The starting design is a nanobody modelled against HmoA, a heme-degrading monooxygenase from Actinomycetes.

Target sequence: MSRLRVLVYAAAPESDPDAVSAAYRRISEALRGTPGLLGNELLRSTLDDGAFLVMSEWESREAFEGWEQGSSHRDTTAPLRPFQDASKGRPFGIYQVVASY

Starting nanobody: EVQLVESGGGVVQPGGSLRLSCAASGFSFSDYILYWYRQAAGIERELIASINIDGFAKYVDSVKGRFTISRDNSENTMYLQMNSLRAEDTGLYYCAALRIAYRLLDWEQYWGQGTLVTVSS

This is the structural model for those sequences.
């Protein structure tokens, strides 16, 4: 099973620069112990002010799909939804890991 | 039967204003992220503004402070208020709607036909 990377793009409003970090902490606490979740990180862009990326890694596409279809998924991710950043089109990316070195 | 229809395009002088509308039929905007794109002749379509389901708007740098995206879910309509228009704003303006309400793996996106904005003296 190939590992899966899920990227969620977010942006903090200028009036509340900590909003994304606060939302991420609430989500990360709720994600603890999730089956198949290998890691979860909040990244801040060094090039685009106020831009963030939530990066998660899953054992497989099936593990992510199982979590996303679960009954708690919608409530768990709700804190980040107001800050979704669609400046690049879709506010997310989903990648299969095809090589590691 | 899903349709997005843009309107409000036209010819305007530099420094002028226009308000574009995007009306939806066949679905409700309430579960969708909404977008404005523009396409000038000979270049790729570019995203210029977006507004999420909670009303949080984002803009590319070239339009920040001049353009305002908004939505009225009760009228099933999205708007783009364009102020301080410049020649480089000339192009075909498209609206788009992206549904991601339940699962990222089941996303879909709809497009309008575009409305032409010409900024010339």
């Amino acid at each position: 099973m190939s590992r899966l990377r899920v990227l969620v793009y977010a942006a903090a409003p200028e009036s509340d620069p900590d909003a994304v970090s606060a939302a991420y902490r609430r989500i990360s606490e709720a994600l603890r112990g999730t089956p198949g979740l290998l890691g979860n990180e909040l990244l801040r862009s060094t090039l685009d002010d106020g831009a963030f990326l939530v990066m998660s890694e899953w054992e497989s596409r099936e593990a992510f799909e199982g979590w996303e279809q679960g009954s708690s998924h919608r409530d768990t991710t709700a804190p980040l939804r107001p800050f979704q950043d669609a400046s690049k089109g879709r506010p997310f990316g989903i990648y299969q890991v095809v090589a590691s070195y | 039967e899903v349709q997005l229809v843009e309107s409000g395009g036209g010819v305007v002088q530099p420094g002028g204003s226009l308000r574009l509308s995007c009306a939806a039929s066949g679905f409700s905007f309430s579960d969708y992220i909404l977008y404005w794109y523009r396409q000038a002749a000979g270049i790729e379509r570019e995203l210029i503004a977006s507004i999420n389901i909670d009303g949080f708007a984002k803009y590319v740098d070239s339009v920040k402070g001049r353009f305002t995206i908004s939505r009225d879910n009760s009228e099933n309509t999205m708007y783009l208020q364009m102020n301080s228009l410049r020649a480089e704003d000339t192009g075909l303006y498209y609206c788009a709607a992206l549904r991601i309400a339940y699962r990222l793996l089941d996303w879909e996106q709809y497009w309008g036909q575009g409305t032409l904005v010409t900024v010339s003296s």

Residues are numbered sequentially along each chain, not by an antibody scheme. The binder's CDR2 loop lies against target Ala11, Pro13, Pro82 and Phe83. Its CDR3 covers a hydrophobic patch formed by target Pro91, Phe92 and Ile94, and reaches the helix carrying Phe64 and Glu68.

All structures and outcomes here come from computation, not from measurement. Each trial makes a substitution in the reference, the best binder so far.

Problem: Binder Leu104 rests on target Phe92, and its backbone hydrogen-bonds to target Glu68. What does L104H do?

Solution: The modelled interaction gets weaker, and the variant cannot be placed reliably. Polar histidine is probably a poorer partner than leucine for this nonpolar surface.

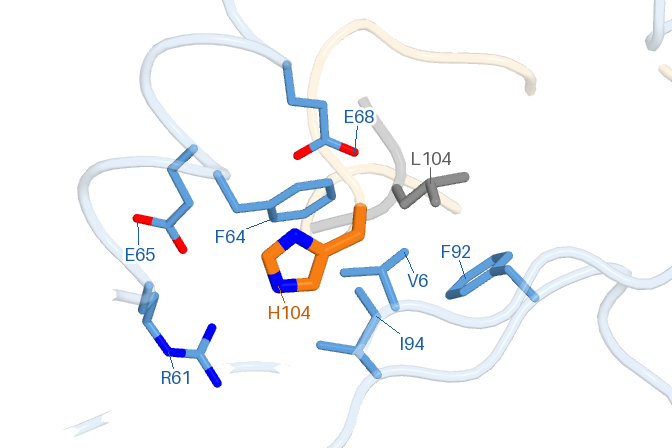
L104H near target Glu68, Phe92 and Ile94, with the old side chain gray, the new one orange and target residues blue. Each close-up shows one of several predicted models, with close polar atoms joined by dashes; the text counts only contacts that most of the models share.

Problem: Next door, binder Leu105 touches target Phe64, Glu65 and Ile94. How does L105V fare?

Solution: It is expected to reduce affinity, and no dependable pose emerges. Valine is still hydrophobic but one carbon shorter, so it may not span the gap between the target's helix and strand.

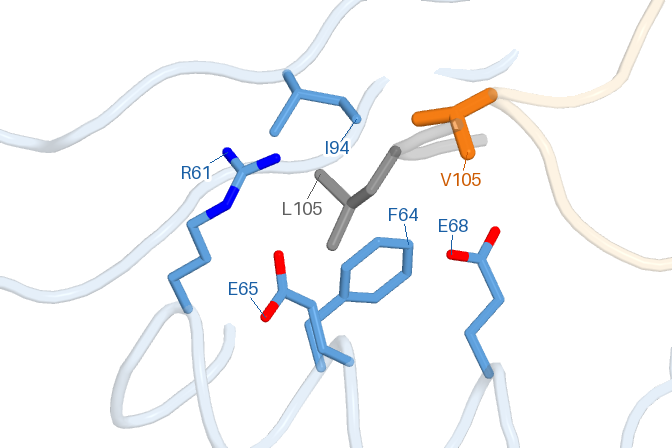
L105V beside target Phe64, Glu65 and Ile94.

Problem: Binder Phe56 lies against target Ala11, Pro13 and Phe83. What follows from F56V?

Solution: The variant is expected to be a much stronger binder and becomes the reference. Val56 has no steady contact at this stage. Elsewhere, binder Lys58 meets target Ser87, binder Tyr102 meets target Arg81, and the backbone of binder Leu105 bonds to target Glu68, while binder Leu47 and Asn52 leave target Ser87 and Pro82, respectively. The bulky ring may have kept the rest of the interface from settling.

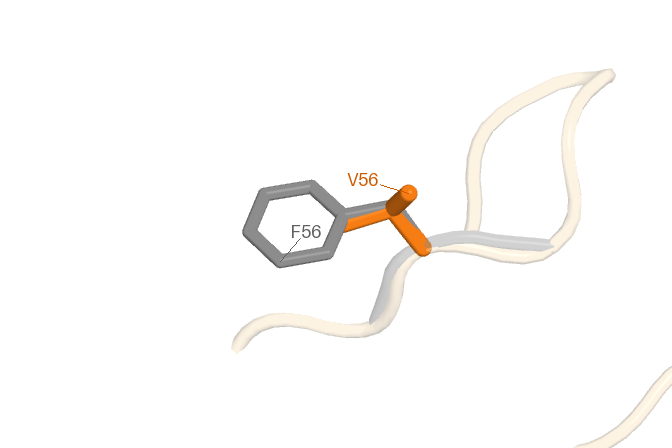
F56V, with the old binder laid onto the new pose and no target residue near enough to draw.

Problem: Binder Tyr35 hydrogen-bonds to the backbone of target Ala86 and touches both it and Gly89. What happens with Y35D?

Solution: The predicted effect is positive, so Y35D joins F56V in the reference. Asp35 holds no lasting contact, but the pose shifts and binder Ile33 lands on target Gln84, Ala86 and Pro91. The benefit plausibly comes from making room, more than from adding charge.

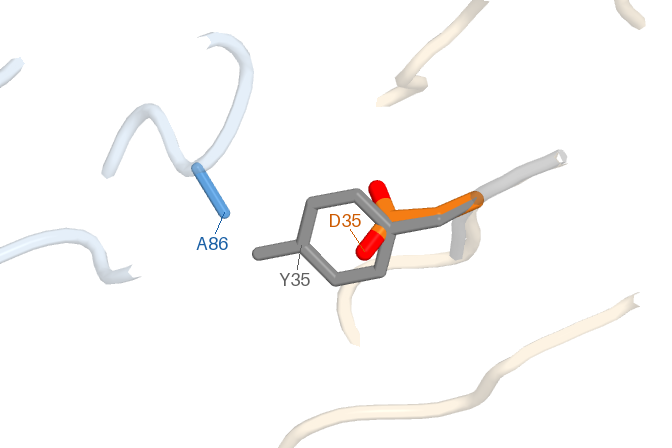
Y35D near target Ala86, with the old binder laid onto the new pose.

Problem: Binder Leu104 now touches target Ile94 as well as Phe92, and keeps its bond to target Glu68. How does L104Y compare?

Solution: The modelled interaction gets far weaker, leaving no trustworthy pose. With histidine and tyrosine both disfavored, the site seems to prefer an aliphatic side chain to a flat ring bearing polar atoms.

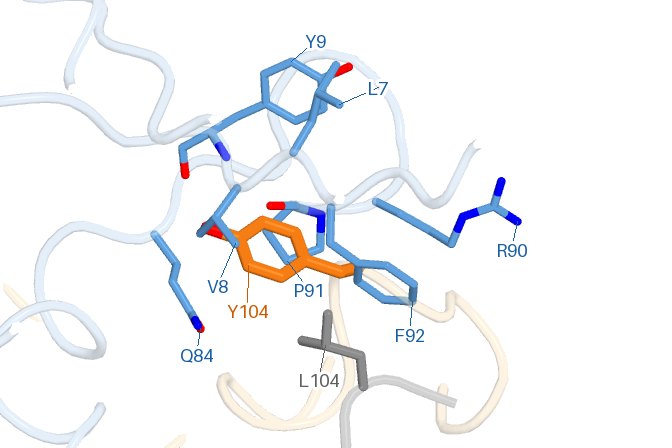
L104Y laid onto the reference pose, near target Tyr9, Pro91 and Phe92.

Problem: Binder Tyr102 hydrogen-bonds to the backbone of target Gln69 and Gly70, leans on target His73 and Arg74, and bonds to that histidine through its own backbone. What does Y102W change?

Solution: The predicted effect is negative. Trp102 touches target Gln69, His73 and Arg74 and keeps the histidine bond, but the other hydrogen bonds go, and binder Ile100 leaves target Phe92. A larger ring apparently cannot replace tyrosine's hydroxyl.

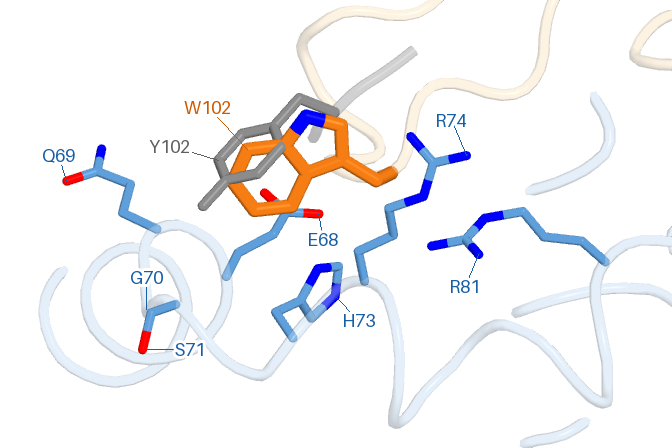
Y102W among target Gln69, Gly70, His73 and Arg74.

Problem: Binder Ile33 sits on target Gln84, Ala86 and Pro91. What is the effect of I33Q?

Solution: It is expected to reduce affinity sharply. Gln33 finds no stable partner and the pose moves. New contacts form with target Phe64, Glu68 and Gly89, but binder Ser50 loses target Ser87 and binder Asn52 loses target Phe83. Isoleucine's compact, nonpolar shape probably anchors the reference orientation.

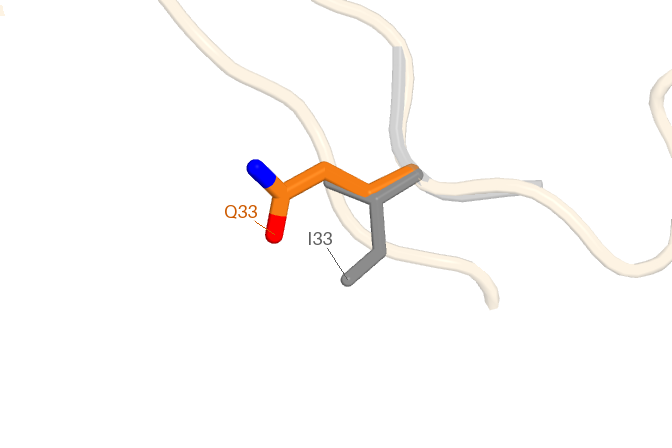
I33Q, with the old binder laid onto the new pose and no target residue within drawing range.

Problem: Binder Ile53 presses on target Pro82, and their backbones share a hydrogen bond. How does I53Q turn out?

Solution: This variant is expected to be a much weaker binder, and its placement is uncertain. Flexible glutamine may support the contact with the proline ring less well than branched isoleucine.

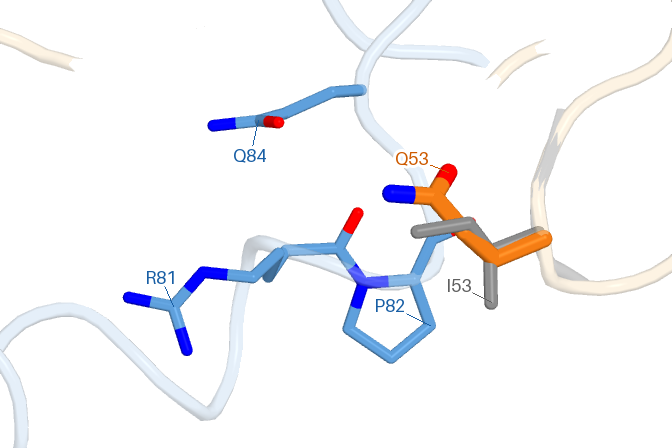
I53Q laid onto the reference pose, beside target Arg81, Pro82 and Gln84.

Problem: Binder Asn52 hydrogen-bonds to the backbone of target Ala11 and Phe83, and also rests against the latter. What comes of N52F?

Solution: The predicted effect is strongly negative, with no convincing pose. Phenylalanine's side chain cannot make those bonds and is probably too large for the space.

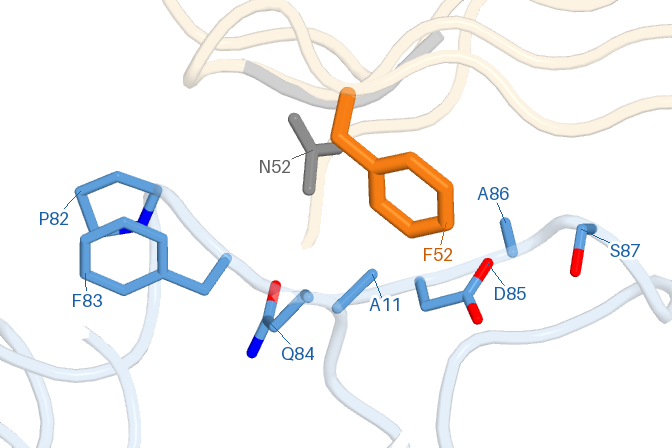
N52F laid onto the reference pose, near target Ala11, Phe83 and Gln84.

Problem: Binder Leu98 contacts target Pro91. What if the substitution is L98F?

Solution: The modelled interaction gets much weaker, and the binder has no reliable position. Aromatic rings often stack well on proline, but this one may lack the room.

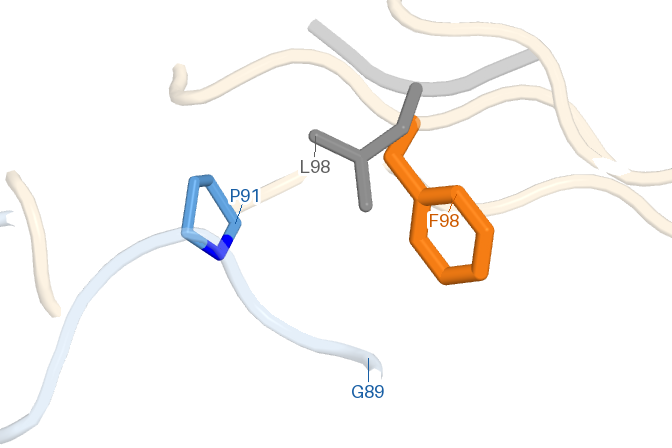
L98F beside target Gly89 and Pro91.

Problem: Binder Ser50 touches Ser87 in a target loop. Where does S50D lead?

Solution: It is expected to reduce affinity greatly, and the pose is left in doubt. A likely cost is burying a carboxylate, perhaps worsened by the like charge of nearby target Asp85.

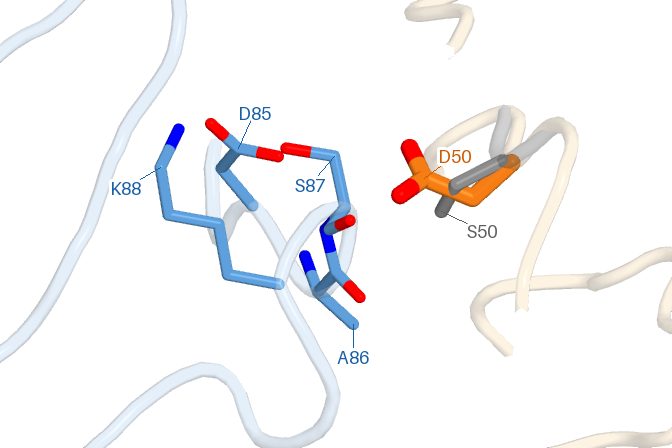
S50D laid onto the reference pose, near target Asp85, Ser87 and Lys88.

Problem: Binder Ile53 meets target Pro82 through both packing and a backbone hydrogen bond. How does the isomer swap I53L behave?

Solution: The predicted effect is negative. Leu53 keeps both interactions, while binder Tyr102 stops resting on target His73. The local contacts do not explain the result, though the position of the branch may matter.

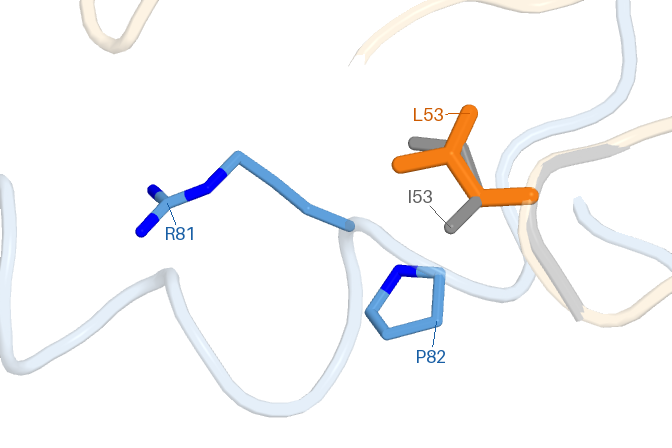
I53L next to target Arg81 and Pro82.

Problem: Binder Asn52 bridges the backbones of target Ala11 and Phe83. What does N52I bring?

Solution: A far weaker binder is expected. Ile52 still touches target Phe83 but makes neither hydrogen bond. Binder Tyr102 gains contacts with target Arg74 and Arg81, yet binder Ile53 loses its bond to target Pro82, and binder Ile33 and Ile100 lose some packing. Together with N52F, this suggests that the position needs asparagine's polar amide.

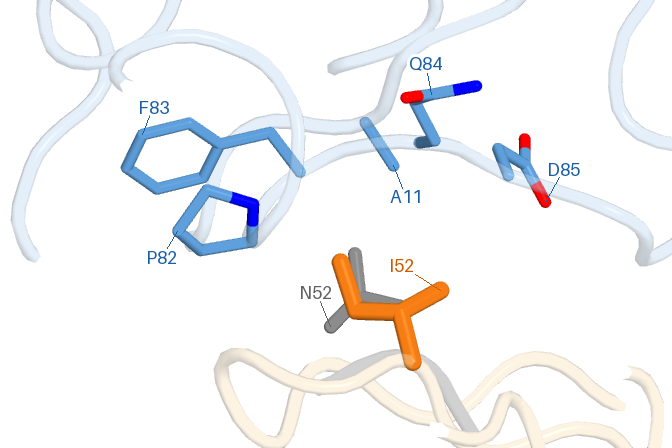
N52I among target Ala11, Pro82 and Phe83.

Problem: Binder Asp54 lies against target Pro82 and Phe83, with a backbone-to-backbone bond to the proline. What results from D54A?

Solution: It is expected to enhance affinity and is carried into the reference. Ala54 keeps the same contacts, and binder Val56 gains one with target Ala12. Alanine probably spares the cost of holding a charge against two nonpolar rings.

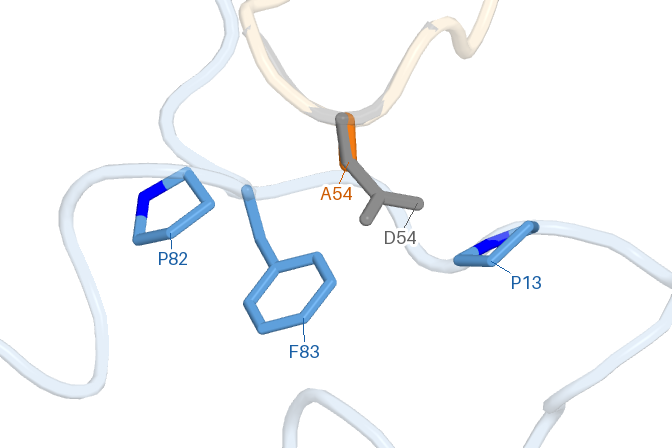
D54A beside target Pro13, Pro82 and Phe83.

Problem: In this reference, binder Ile53 still touches and bonds to target Pro82. How does I53E perform?

Solution: The modelled interaction gets weaker. Glu53 keeps those contacts and adds a salt bridge to target Arg81. However, binder Asn52 trades its bond to target Ala11 for one to Gln84, and binder Lys58 loses its bond to target Asp49. The ion pair seemingly does not repay the disturbance to CDR2.

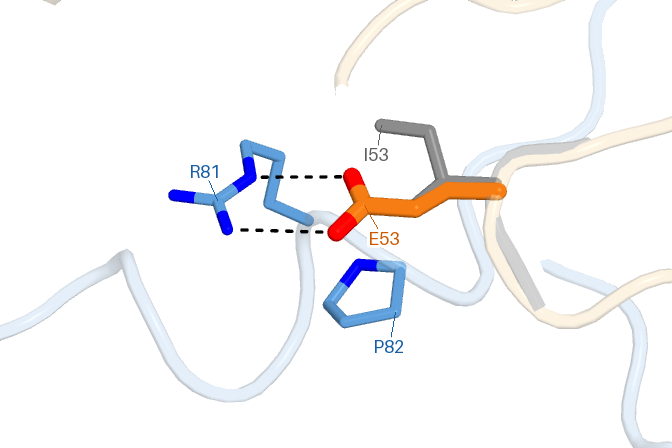
I53E with target Arg81 and Pro82.

Problem: Binder Ser50 remains against target Ser87. What does S50N do?

Solution: The predicted effect is negative. Asn50 keeps that contact, and binder Ile100 and Tyr102 reach target Arg81. Binder Lys58 gains a salt bridge to target Asp85 but loses its bond to the backbone of target Asp49. Since neutral asparagine also falls short, size probably matters here as well as charge.

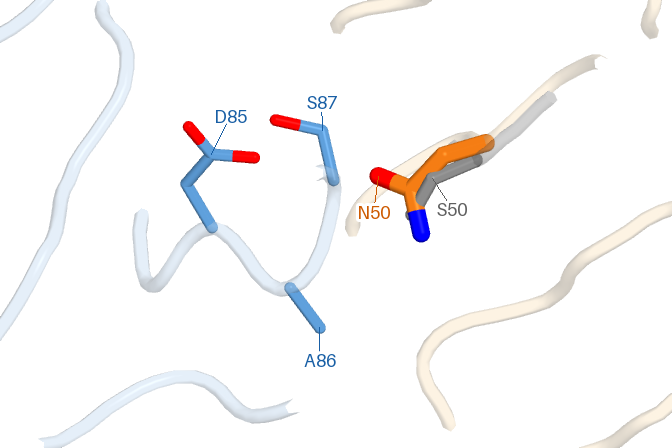
S50N near target Asp85, Ala86 and Ser87.

The best design overall is F56V+Y35D+D54A. Its interface is confidently modelled, and it is expected to be a much stronger binder than the start.

Final nanobody: EVQLVESGGGVVQPGGSLRLSCAASGFSFSDYILDWYRQAAGIERELIASINIAGVAKYVDSVKGRFTISRDNSENTMYLQMNSLRAEDTGLYYCAALRIAYRLLDWEQYWGQGTLVTVSS

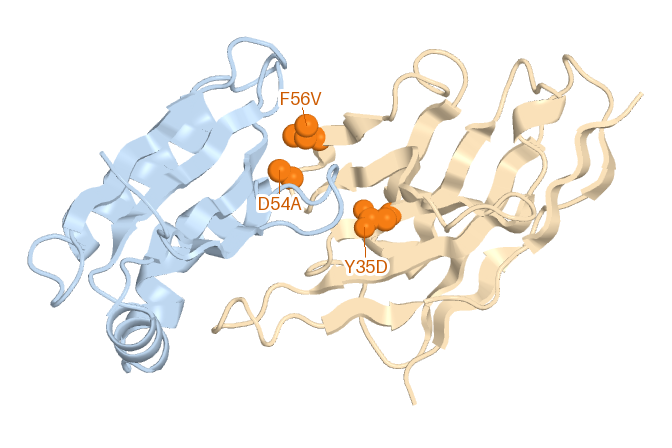
The final complex, with the target pale blue, the binder pale orange and the side chains of F56V+Y35D+D54A as orange spheres.

For this target, the predictions favor aliphatic side chains of the right shape on its hydrophobic patch: binder Ile33 and Leu98 on target Pro91, and binder Leu104 and Leu105 on target Phe92 and Ile94. At the nearby helical region, they prefer tyrosine to tryptophan at binder position 102.

In the binder's CDR2, they favor a small serine at 50, asparagine at 52 to bond with the target backbone, and isoleucine at 53 against target Pro82. Small nonpolar residues suit binder positions 54 and 56, with Val56 ending up against target Ala11, Ala12 and Pro13.

They argue against large rings at binder positions 35, 52, 56, 98 and 104, and against acidic side chains at 50, 53 and 54. A new salt bridge is no guarantee of a better prediction when existing hydrogen bonds to the target's backbone are lost along the way.